Edits to an antibody Fv modelled against a Rickettsiales isomerase

A surface that mixes greasy and charged side chains poses a chemical problem: a binder must cover the first without stranding the second away from water. This site, made mostly of helices and loops, lies on 5-carboxymethyl-2-hydroxymuconate Delta-isomerase from Rickettsiales, and the sequence may be a single domain of it. All structures and outcomes here come from calculation, with no measurement behind them.

Target: MPHAVIEYTTNVNYPTEFAKITQIVHNVMIQSKLFSVKDIKTRSHKIDDFLLGEKGRQGSFVHVTIYLLEGRTILQKQTLSETLLEALQAPLINVDQLTINIQEIVKDTYRKHVRS

Starting design: VH: QVQLVQSGAEVKKPGSSVKVSCKASGGTFDWSNGGWVRQAPGQGLEWVGSVQDYLDTANYARKFQGRVTITADKSSNIAYMELTSLRFEDTAVYYCARAGEIEADEDGQGFIYGLGVWGQGTTVTVSS VL: QSALTQPPSASGSPGQSVTISCTGTYNDDRYMDAISWYQQHAGKVPKLMIFEATKRPSGVPDRFSGSKSGNTASLTVSGLQAEDEADYYCSSARNFFKYVVFGGGTKLTVL

Predicted complex (target, then binder):
């Protein structure tokens, strides 16, 4: 752990390649010092079938979910989500809604294998 | 333990520039988890700014915008603060400082939201 | 930049308790959870005494304690000793040190 997952709608002219958005999220995860850098997994998913409220398919959004093990403090999680939101404002200027969620996972049920 | 060692005292004339160095040793150096603090004689502590790696941009306190440049050389573990157009009121001790680190757990390290590691300070005197 | 307001001075006799306040703006009391306190003796570098409003770094005596209520953080020094005479600064740091503010400082005198 952790996993950073980015979901983005396809109806936006993004001012930069989306790979750069993914890299920004990854860099914020590194800077947080909450994780071993080797374990940070950051990815994005293009969403072709979406609706946003009354705008429907004319609305746009980007949603970032950070999955992390339990045990971080509320301040650490708040700082991470606030920093992600700020870092993504400019590169996602054309998106109607940008949202960040921090999702804790239970340590006792998480398993990891690293190839030697 | 991370240690921060700063360059020596400087005497400068008004209108000139100064560049203070801060060398890190004994651990990982993170340019974005700390920055520069100054203290004029008889005055309080004042934030100058830091470099932010995740946007590749610097962040300076508003008072110093346009006069300060903070950089780092990752290969040498040295950070620099350059202040230009020096004024008499820029006479101060300039500190580099960074966050302390929380002891590592299985998933990684955290850091302390506080400046736990300080350089010894560099006295900059601006006089004619 | 957000202001942090401290009293300019405080005093107490040996063995007493002294509390130093740090008040932020009314619009954002969440930043008081990230308050740090620094002790600075004359001619010395600042030392981190409290972080995250209430936590002590290793090696800081437990007679130094931090608290917060609403938009005010407090540093309490109990069992006051002569070596506690110093300047004390509160500070707020946010977004991995992108935004940092210091209070004006409080000179603590031990009578």
């Amino acid at each position: 752990m952790p996993h950073a997952v980015i979901e983005y709608t396809t109806n936006v002219n993004y001012p930069t390649e989306f790979a750069k958005i993914t890299q920004i999220v990854h860099n914020v995860m590194i800077q947080s010092k909450l994780f071993s850098v080797k374990d940070i997994k950051t990815r994005s998913h293009k969403i072709d079938d979406f609706l946003l409220g009354e705008k429907g398919r004319q609305g746009s959004f980007v949603h970032v979910t950070i999955y992390l093990l339990e045990g971080r403090t509320i301040l650490q999680k708040q700082t991470l989500s606030e920093t992600l939101l700020e870092a993504l404002q400019a590169p996602l200027i054309n998106v109607d809604q940008l949202t960040i969620n921090i999702q804790e996972i239970v340590k006792d049920t998480y398993r990891k294998h690293v190839r030697s | 333990q991370v240690q921060l060692v700063q360059s020596g005292a400087e005497v400068k004339k008004p209108g000139s520039s100064v560049k203070v160095s801060c060398k890190a040793s004994g651990g990982t150096f993170d340019w974005s988890n700390g920055g520069w603090v100054r203290q004029a004689p008889g005055q309080g502590l004042e934030w100058v700014g830091s470099v932010q790696d995740y946007l590749d941009t610097a962040n300076y306190a508003r008072k110093f915008q346009g006069r300060v440049t903070i950089t780092a050389d990752k290969s040498s573990n040295i950070a620099y603060m350059e202040l230009t157009s020096l004024r008499f009121e820029d006479t101060a001790v300039y500190y580099c400082a960074r966050a302390g680190e929380i002891e590592a757990d299985e998933d990684g390290q955290g850091f302390i939201y506080g400046l736990g590691v300080w350089g010894q300070g560099t006295t900059v005197t601006v006089s004619s | 930049q957000s202001a942090l307001t401290q009293p300019p001075s405080a005093s107490g006799s040996p063995g007493q308790s002294v509390t130093i306040s740090c008040t932020g703006t009314y619009n954002d009391d969440r930043y008081m959870d990230a308050i740090s306190w620094y002790q600075q003796h004359a001619g010395k570098v600042p030392k981190l005494m409290i972080f995250e409003a209430t936590k002590r770094p290793s090696g800081v005596p437990d007679r130094f304690s931090g608290s917060k209520s609403g938009n005010t953080a407090s540093l309490t020094v109990s069992g006051l000793q002569a070596e506690d005479e110093a300047d004390y600064y509160c500070s707020s740091a946010r977004n991995f040190f992108k935004y940092v503010v210091f209070g004006g400082g409080t000179k603590l005198t031990v009578l």

Binder residues carry H: (heavy chain) or L: (light chain), target residues have no prefix, and numbering is sequential along each chain. Each mutant is built on, and compared with, the best design so far.

The first mutant changes H:Tyr54 to Asp, H:Ile102 to Leu and H:Asp107 to Lys, and predicted affinity falls. In the starting design, H:Tyr54 of CDR-H2 lies against Asn27, Val28, Gln31, Thr83 and Ala87, while in CDR-H3, H:Asp107 pairs with Arg72 and H:Ile102 has no stable partner. The mutant cannot be placed reliably. Lost ring packing and a positive charge near Arg72 are both plausible causes.

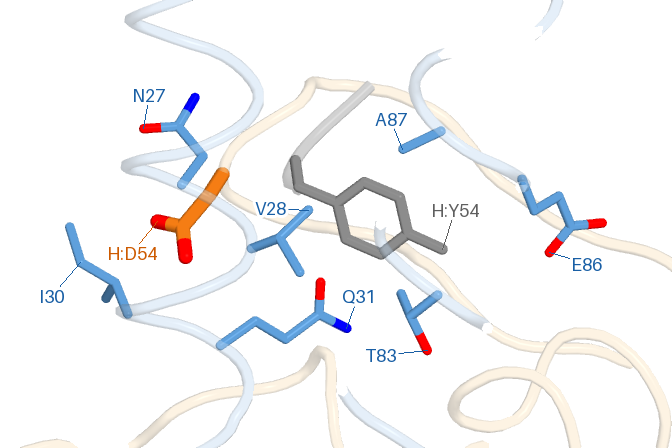
H:Tyr54 to Asp, overlaid on the earlier pose near Asn27, Gln31 and Thr83, with the old side chain gray, the new one orange and target residues blue. These views use one predicted model apiece and draw its polar contacts as dashes; the description keeps to bonds found in a majority of the models.

Changing H:Tyr54 to Phe, H:Tyr113 to Gly and L:Asn95 to Gly is disfavored by the calculation. H:Tyr113 of CDR-H3 covers Leu75, Gln76 and Thr79, and L:Asn95 of CDR-L3 hydrogen-bonds to Glu86. Glycine has no side chain for either job, which may explain why the new pose is uncertain.

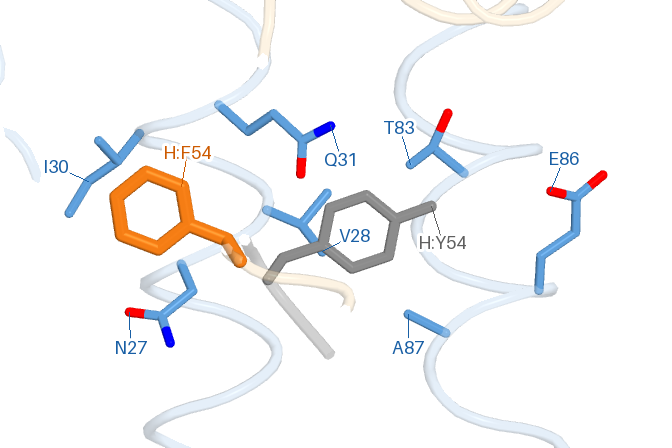
H:Tyr54 to Phe, with Asn27, Val28, Gln31 and Thr83.

With H:Asn33 to Ile and L:Phe96 to Met, predicted affinity falls sharply. H:Asn33 only grazes the target, but L:Phe96 of CDR-L3 sits among Gln31, Ser32, Thr79, Leu80 and Thr83. No dependable pose emerges; flexible methionine may replace the flat ring poorly, though neither edit is isolated.

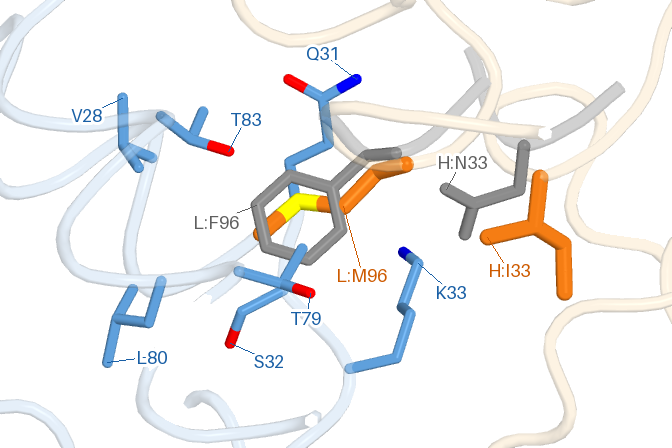
L:Phe96 to Met and H:Asn33 to Ile, with Gln31, Lys33, Leu80 and Thr83.

The pair H:Asp107 to Val and L:Glu52 to Leu is expected to hurt. Valine cannot keep the salt bridge to Arg72, and leucine evidently does not compensate, although L:Glu52 of CDR-L2 rests on the nonpolar Leu75. The new contacts are unresolved.

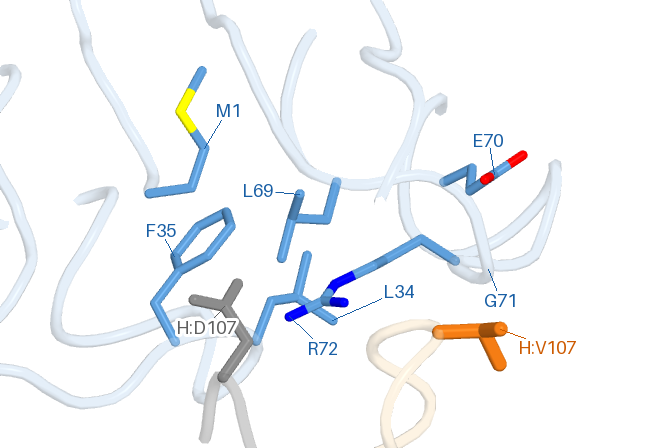
H:Asp107 to Val, overlaid on the earlier pose near Leu69 and Arg72.

H:Tyr113 to Trp, made alone, gives lower predicted affinity. The tyrosine hydrogen-bonds to Thr79 as well as lying along its helix. With tryptophan the pose becomes uncertain, perhaps because the double ring is too bulky there.

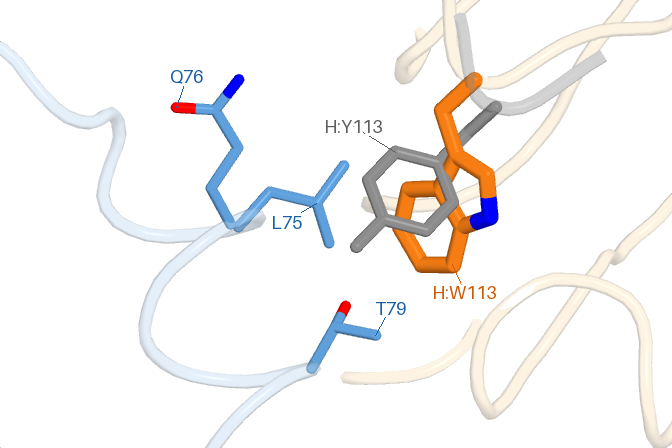
H:Tyr113 to Trp, with Leu75, Gln76 and Thr79.

Predicted affinity rises with H:Gly108 to Gln, H:Gln109 to Pro and H:Phe111 to Leu, and these CDR-H3 edits are carried forward. Proline settles against Leu34 and Gln76, where glutamine made only glancing contacts. Leucine keeps the contact with Lys33, and H:Gln108 brushes Leu34 and Arg72. Nearby, H:Ala104 reaches Phe35 and H:Asp105 gains a backbone hydrogen bond to Arg72, while H:Glu106 loses its salt bridge to Lys107. A stiffer, better-seated loop is a possible explanation, but the credit belongs to the group.

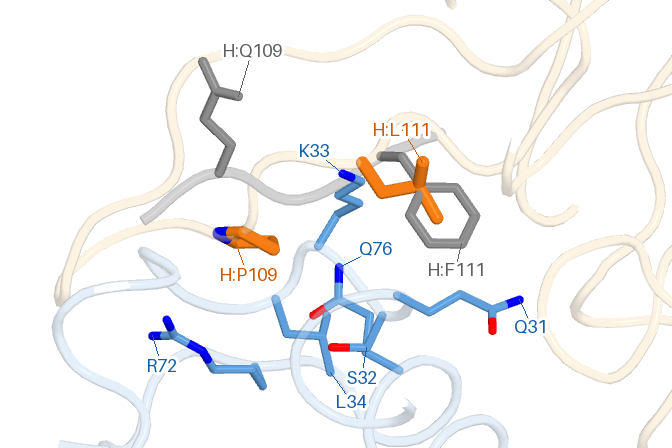
H:Gln109 to Pro and H:Phe111 to Leu, with Lys33, Leu34 and Gln76.

H:Asp53 to Pro is favored by the calculation and joins the best design so far. Neither residue holds a lasting contact with the target, and a salt bridge from H:Glu101 to Lys33 disappears, so the contacts do not explain the gain. Proline may restrain CDR-H2 in a useful shape.

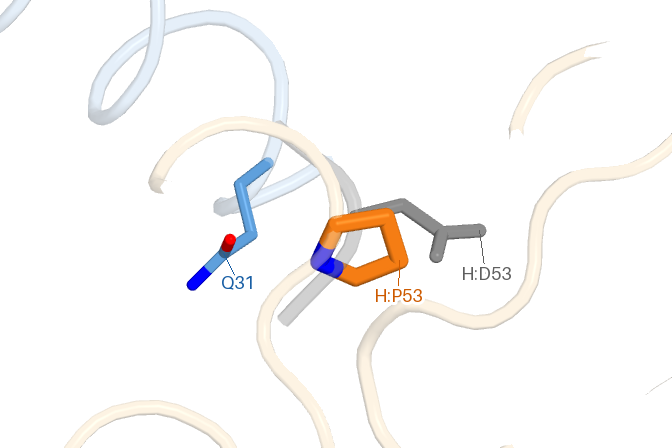
H:Asp53 to Pro, with Gln31.

H:Ala104 to Leu leaves predicted affinity about the same and is not adopted. This CDR-H3 position trades contact with Phe35 for a light touch on Gly71 and Arg72. H:Asp105 replaces H:Asp107 as the partner of Lys107, and other gains and losses appear to cancel.

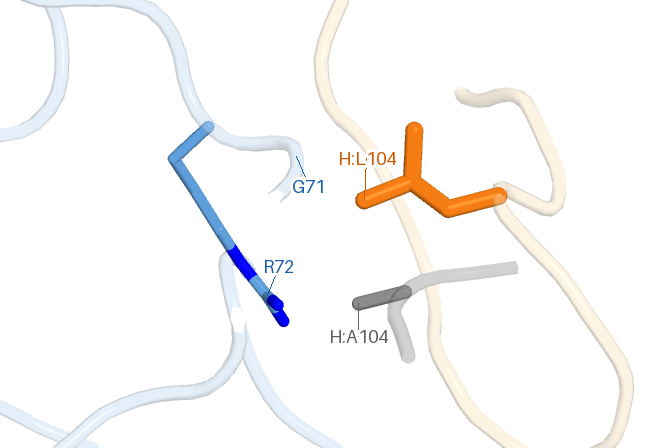
H:Ala104 to Leu near Gly71 and Arg72, with the old binder overlaid on the new pose.

Combining L:Phe96 to Val with L:Tyr99 to Leu is strongly disfavored by the calculation. The phenylalanine now contacts Leu34 as well as Ser32, Thr79, Leu80 and Thr83, and the tyrosine hydrogen-bonds to Glu86. Valine has less reach and leucine has no hydroxyl, so either could account for the lack of a settled pose.

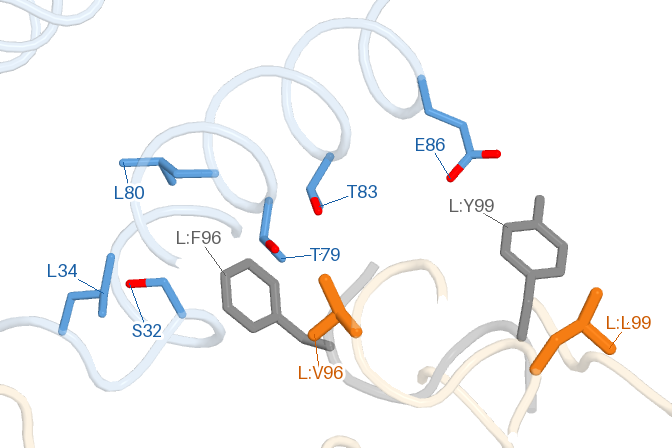
L:Phe96 to Val and L:Tyr99 to Leu, with Leu34, Leu80, Thr83 and Glu86.

For H:Asp30 to Ser, predicted affinity is lower. The aspartate, in CDR-H1, forms a salt bridge with Lys33, whereas the neutral serine finds no regular partner. Because this edit stands alone, it suggests that the charge pair contributes.

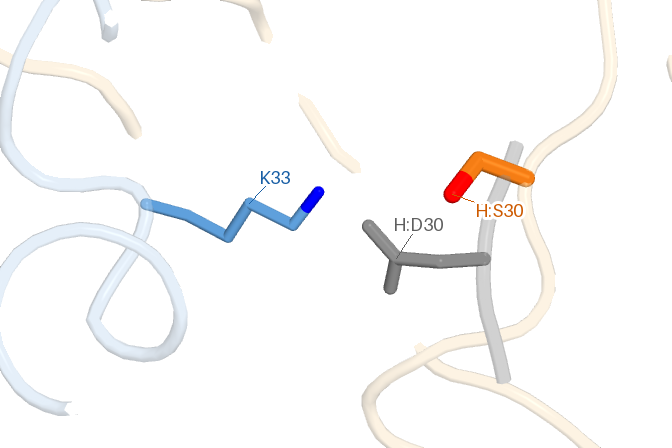
H:Asp30 to Ser, with Lys33.

Together, H:Tyr54 to Trp and H:Ala104 to Leu are expected to help, and both are kept. Tryptophan retains tyrosine's backbone hydrogen bond to Asn27 and its packing on Ile30 and Gln31, and adds a backbone hydrogen bond to Gln31. H:Leu104 rests on Gly71 and Arg72, and H:Ser32 gains a hydrogen bond to Gln31. Since the leucine alone made no clear difference, the gain probably comes from tryptophan's fit against this helix, by itself or in concert with the leucine.

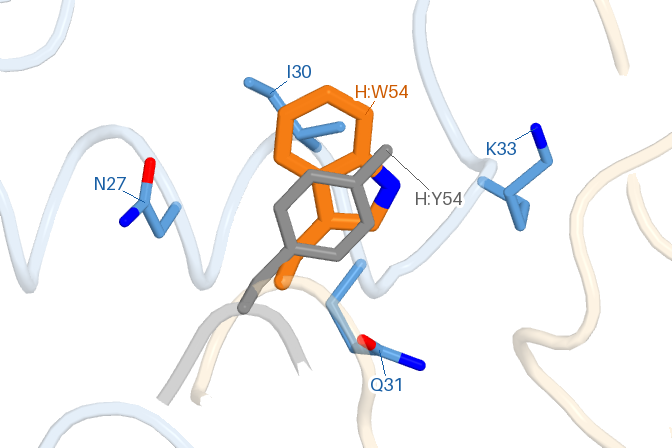
H:Tyr54 to Trp, with Asn27, Ile30, Gln31 and Lys33.

When H:Leu55 to Met accompanies L:Phe96 to Tyr, predicted affinity falls. Methionine touches Asn27 and Val28 as leucine does. Tyrosine hydrogen-bonds to the Leu80 backbone but no longer packs against Leu34 or Leu80, and H:Ser32 loses contact with Gln31 and Lys33. The hydroxyl may be a poor trade for nonpolar packing, although methionine could share the cost.

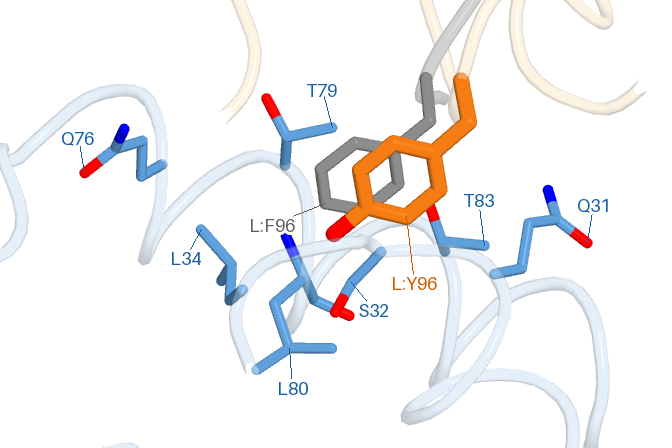
L:Phe96 to Tyr, with Leu34, Thr79, Leu80 and Thr83.

Predicted affinity is much lower with H:Trp54 to Phe, H:Pro109 to Ser and H:Tyr113 to Ile. The edits shrink the ring on Ile30 and Gln31, free the backbone beside Phe35 and Ser36, and substitute a beta-branched residue for the ring on Leu75 and Thr79. No reliable pose is available to separate these effects.

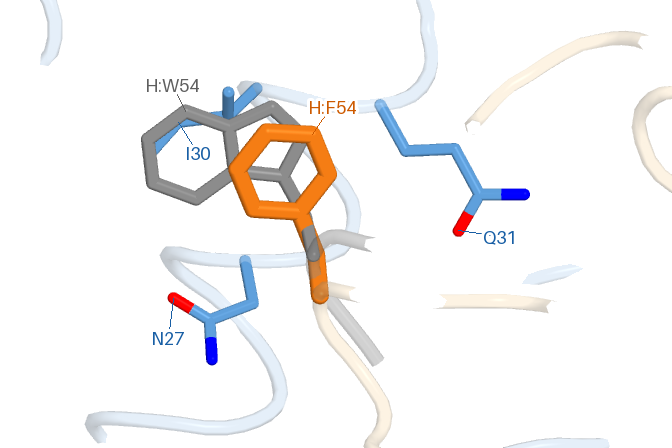
H:Trp54 to Phe, with Asn27, Ile30 and Gln31.

The calculation favors H:Ile102 to Tyr with H:Tyr113 to Leu, and this mutant becomes the best design so far. H:Tyr102 hydrogen-bonds to Gln76 from a position that had no stable contact. H:Leu113 keeps Leu75 and exchanges Thr79 for Gln76, while H:Ser32 loses its hydrogen bond to Gln31. The two edits may engage Gln76 jointly, and their shares are unknown.

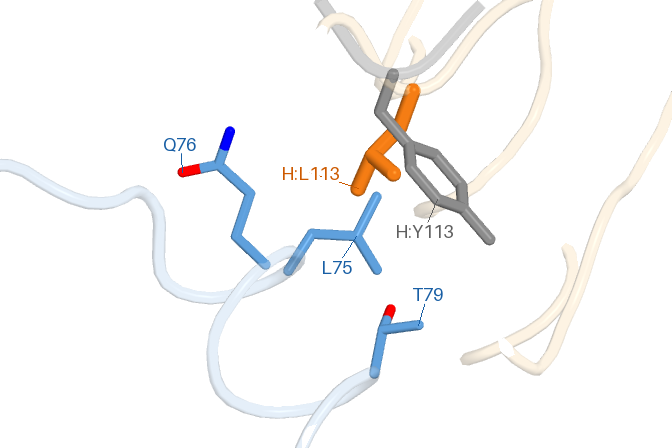
H:Tyr113 to Leu, with Leu75, Gln76 and Thr79.

H:Asp30 to Glu, H:Asn33 to Tyr and H:Gln52 to Leu are together expected to hurt greatly. Glutamate keeps the charge that pairs with Lys33 but lengthens the side chain, tyrosine adds bulk near Gln31 and Ser32, and leucine removes an amide lying against Gln31. Crowding or poorer polar matching is possible, but the pose is too uncertain to tell.

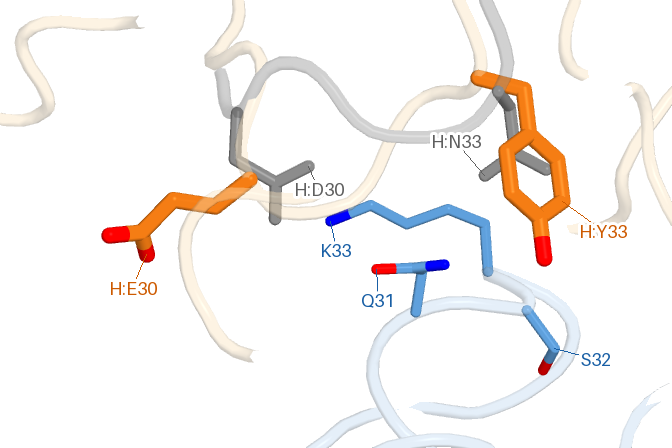
H:Asn33 to Tyr and H:Asp30 to Glu, overlaid on the earlier pose near Gln31, Ser32 and Lys33.

The mutant with H:Asp105 to Leu, L:Asp33 to Val and L:Ala34 to Ser has lower predicted affinity. Leucine gives up the salt bridge to Lys107 and merely skims Glu70 and Lys107. In CDR-L1, valine grazes Leu75 much as aspartate does, and serine loosens alanine's contact with it. H:Tyr102 also loses its bond to Gln76. These losses seem to outweigh new CDR-H1 contacts with Gln31 and Lys33.

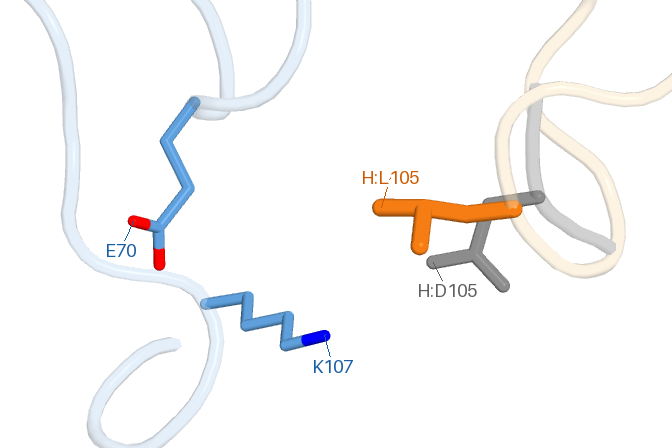
H:Asp105 to Leu, with Glu70 and Lys107.

The best design overall carries H:Pro53, H:Trp54, H:Tyr102, H:Leu104, H:Gln108, H:Pro109, H:Leu111 and H:Leu113, with the light chain unchanged. Its predicted affinity is far higher than that of the start, and its interface is modelled with confidence.

Final design: VH: QVQLVQSGAEVKKPGSSVKVSCKASGGTFDWSNGGWVRQAPGQGLEWVGSVQPWLDTANYARKFQGRVTITADKSSNIAYMELTSLRFEDTAVYYCARAGEYELDEDQPGLILGLGVWGQGTTVTVSS VL: QSALTQPPSASGSPGQSVTISCTGTYNDDRYMDAISWYQQHAGKVPKLMIFEATKRPSGVPDRFSGSKSGNTASLTVSGLQAEDEADYYCSSARNFFKYVVFGGGTKLTVL

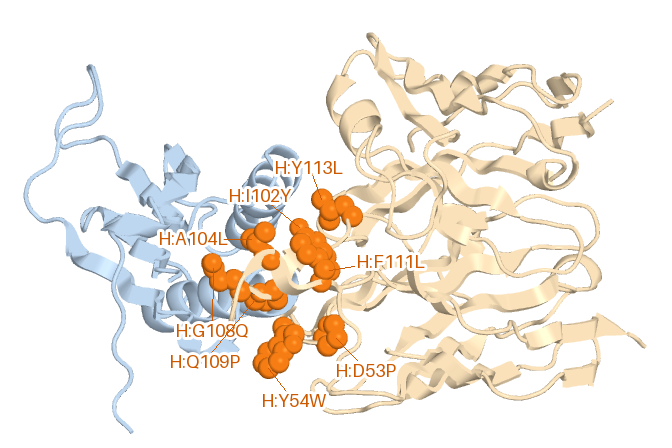
The final complex, with the target pale blue, the binder pale orange and side chains that differ from the start as orange spheres.

Against this target, the predictions favor a large aromatic such as H:Trp54 on Asn27, Ile30 and Gln31, with proline preceding it, and the nonpolar ring of L:Phe96 among Leu34, Thr79, Leu80 and Thr83. In CDR-H3 they favor, as parts of combined edits, H:Pro109 against Leu34 to Ser36, a hydrogen-bonding H:Tyr102 at Gln76 and a compact H:Leu113 on Leu75. The target's charges are met by H:Asp30 at Lys33, H:Asp105 at Lys107, L:Arg30 at Glu82, and L:Asn95, L:Lys98 and L:Tyr99 at Glu86, although L:Arg30 and L:Lys98 are never varied. The predictions argue most directly against serine at H:30 and tryptophan at H:113. Mutants that replace L:Phe96, put Phe or Asp at H:54, enlarge H:Asn33 or remove the acid from H:Asp105 or H:Asp107 are also disfavored, though always in the company of other edits.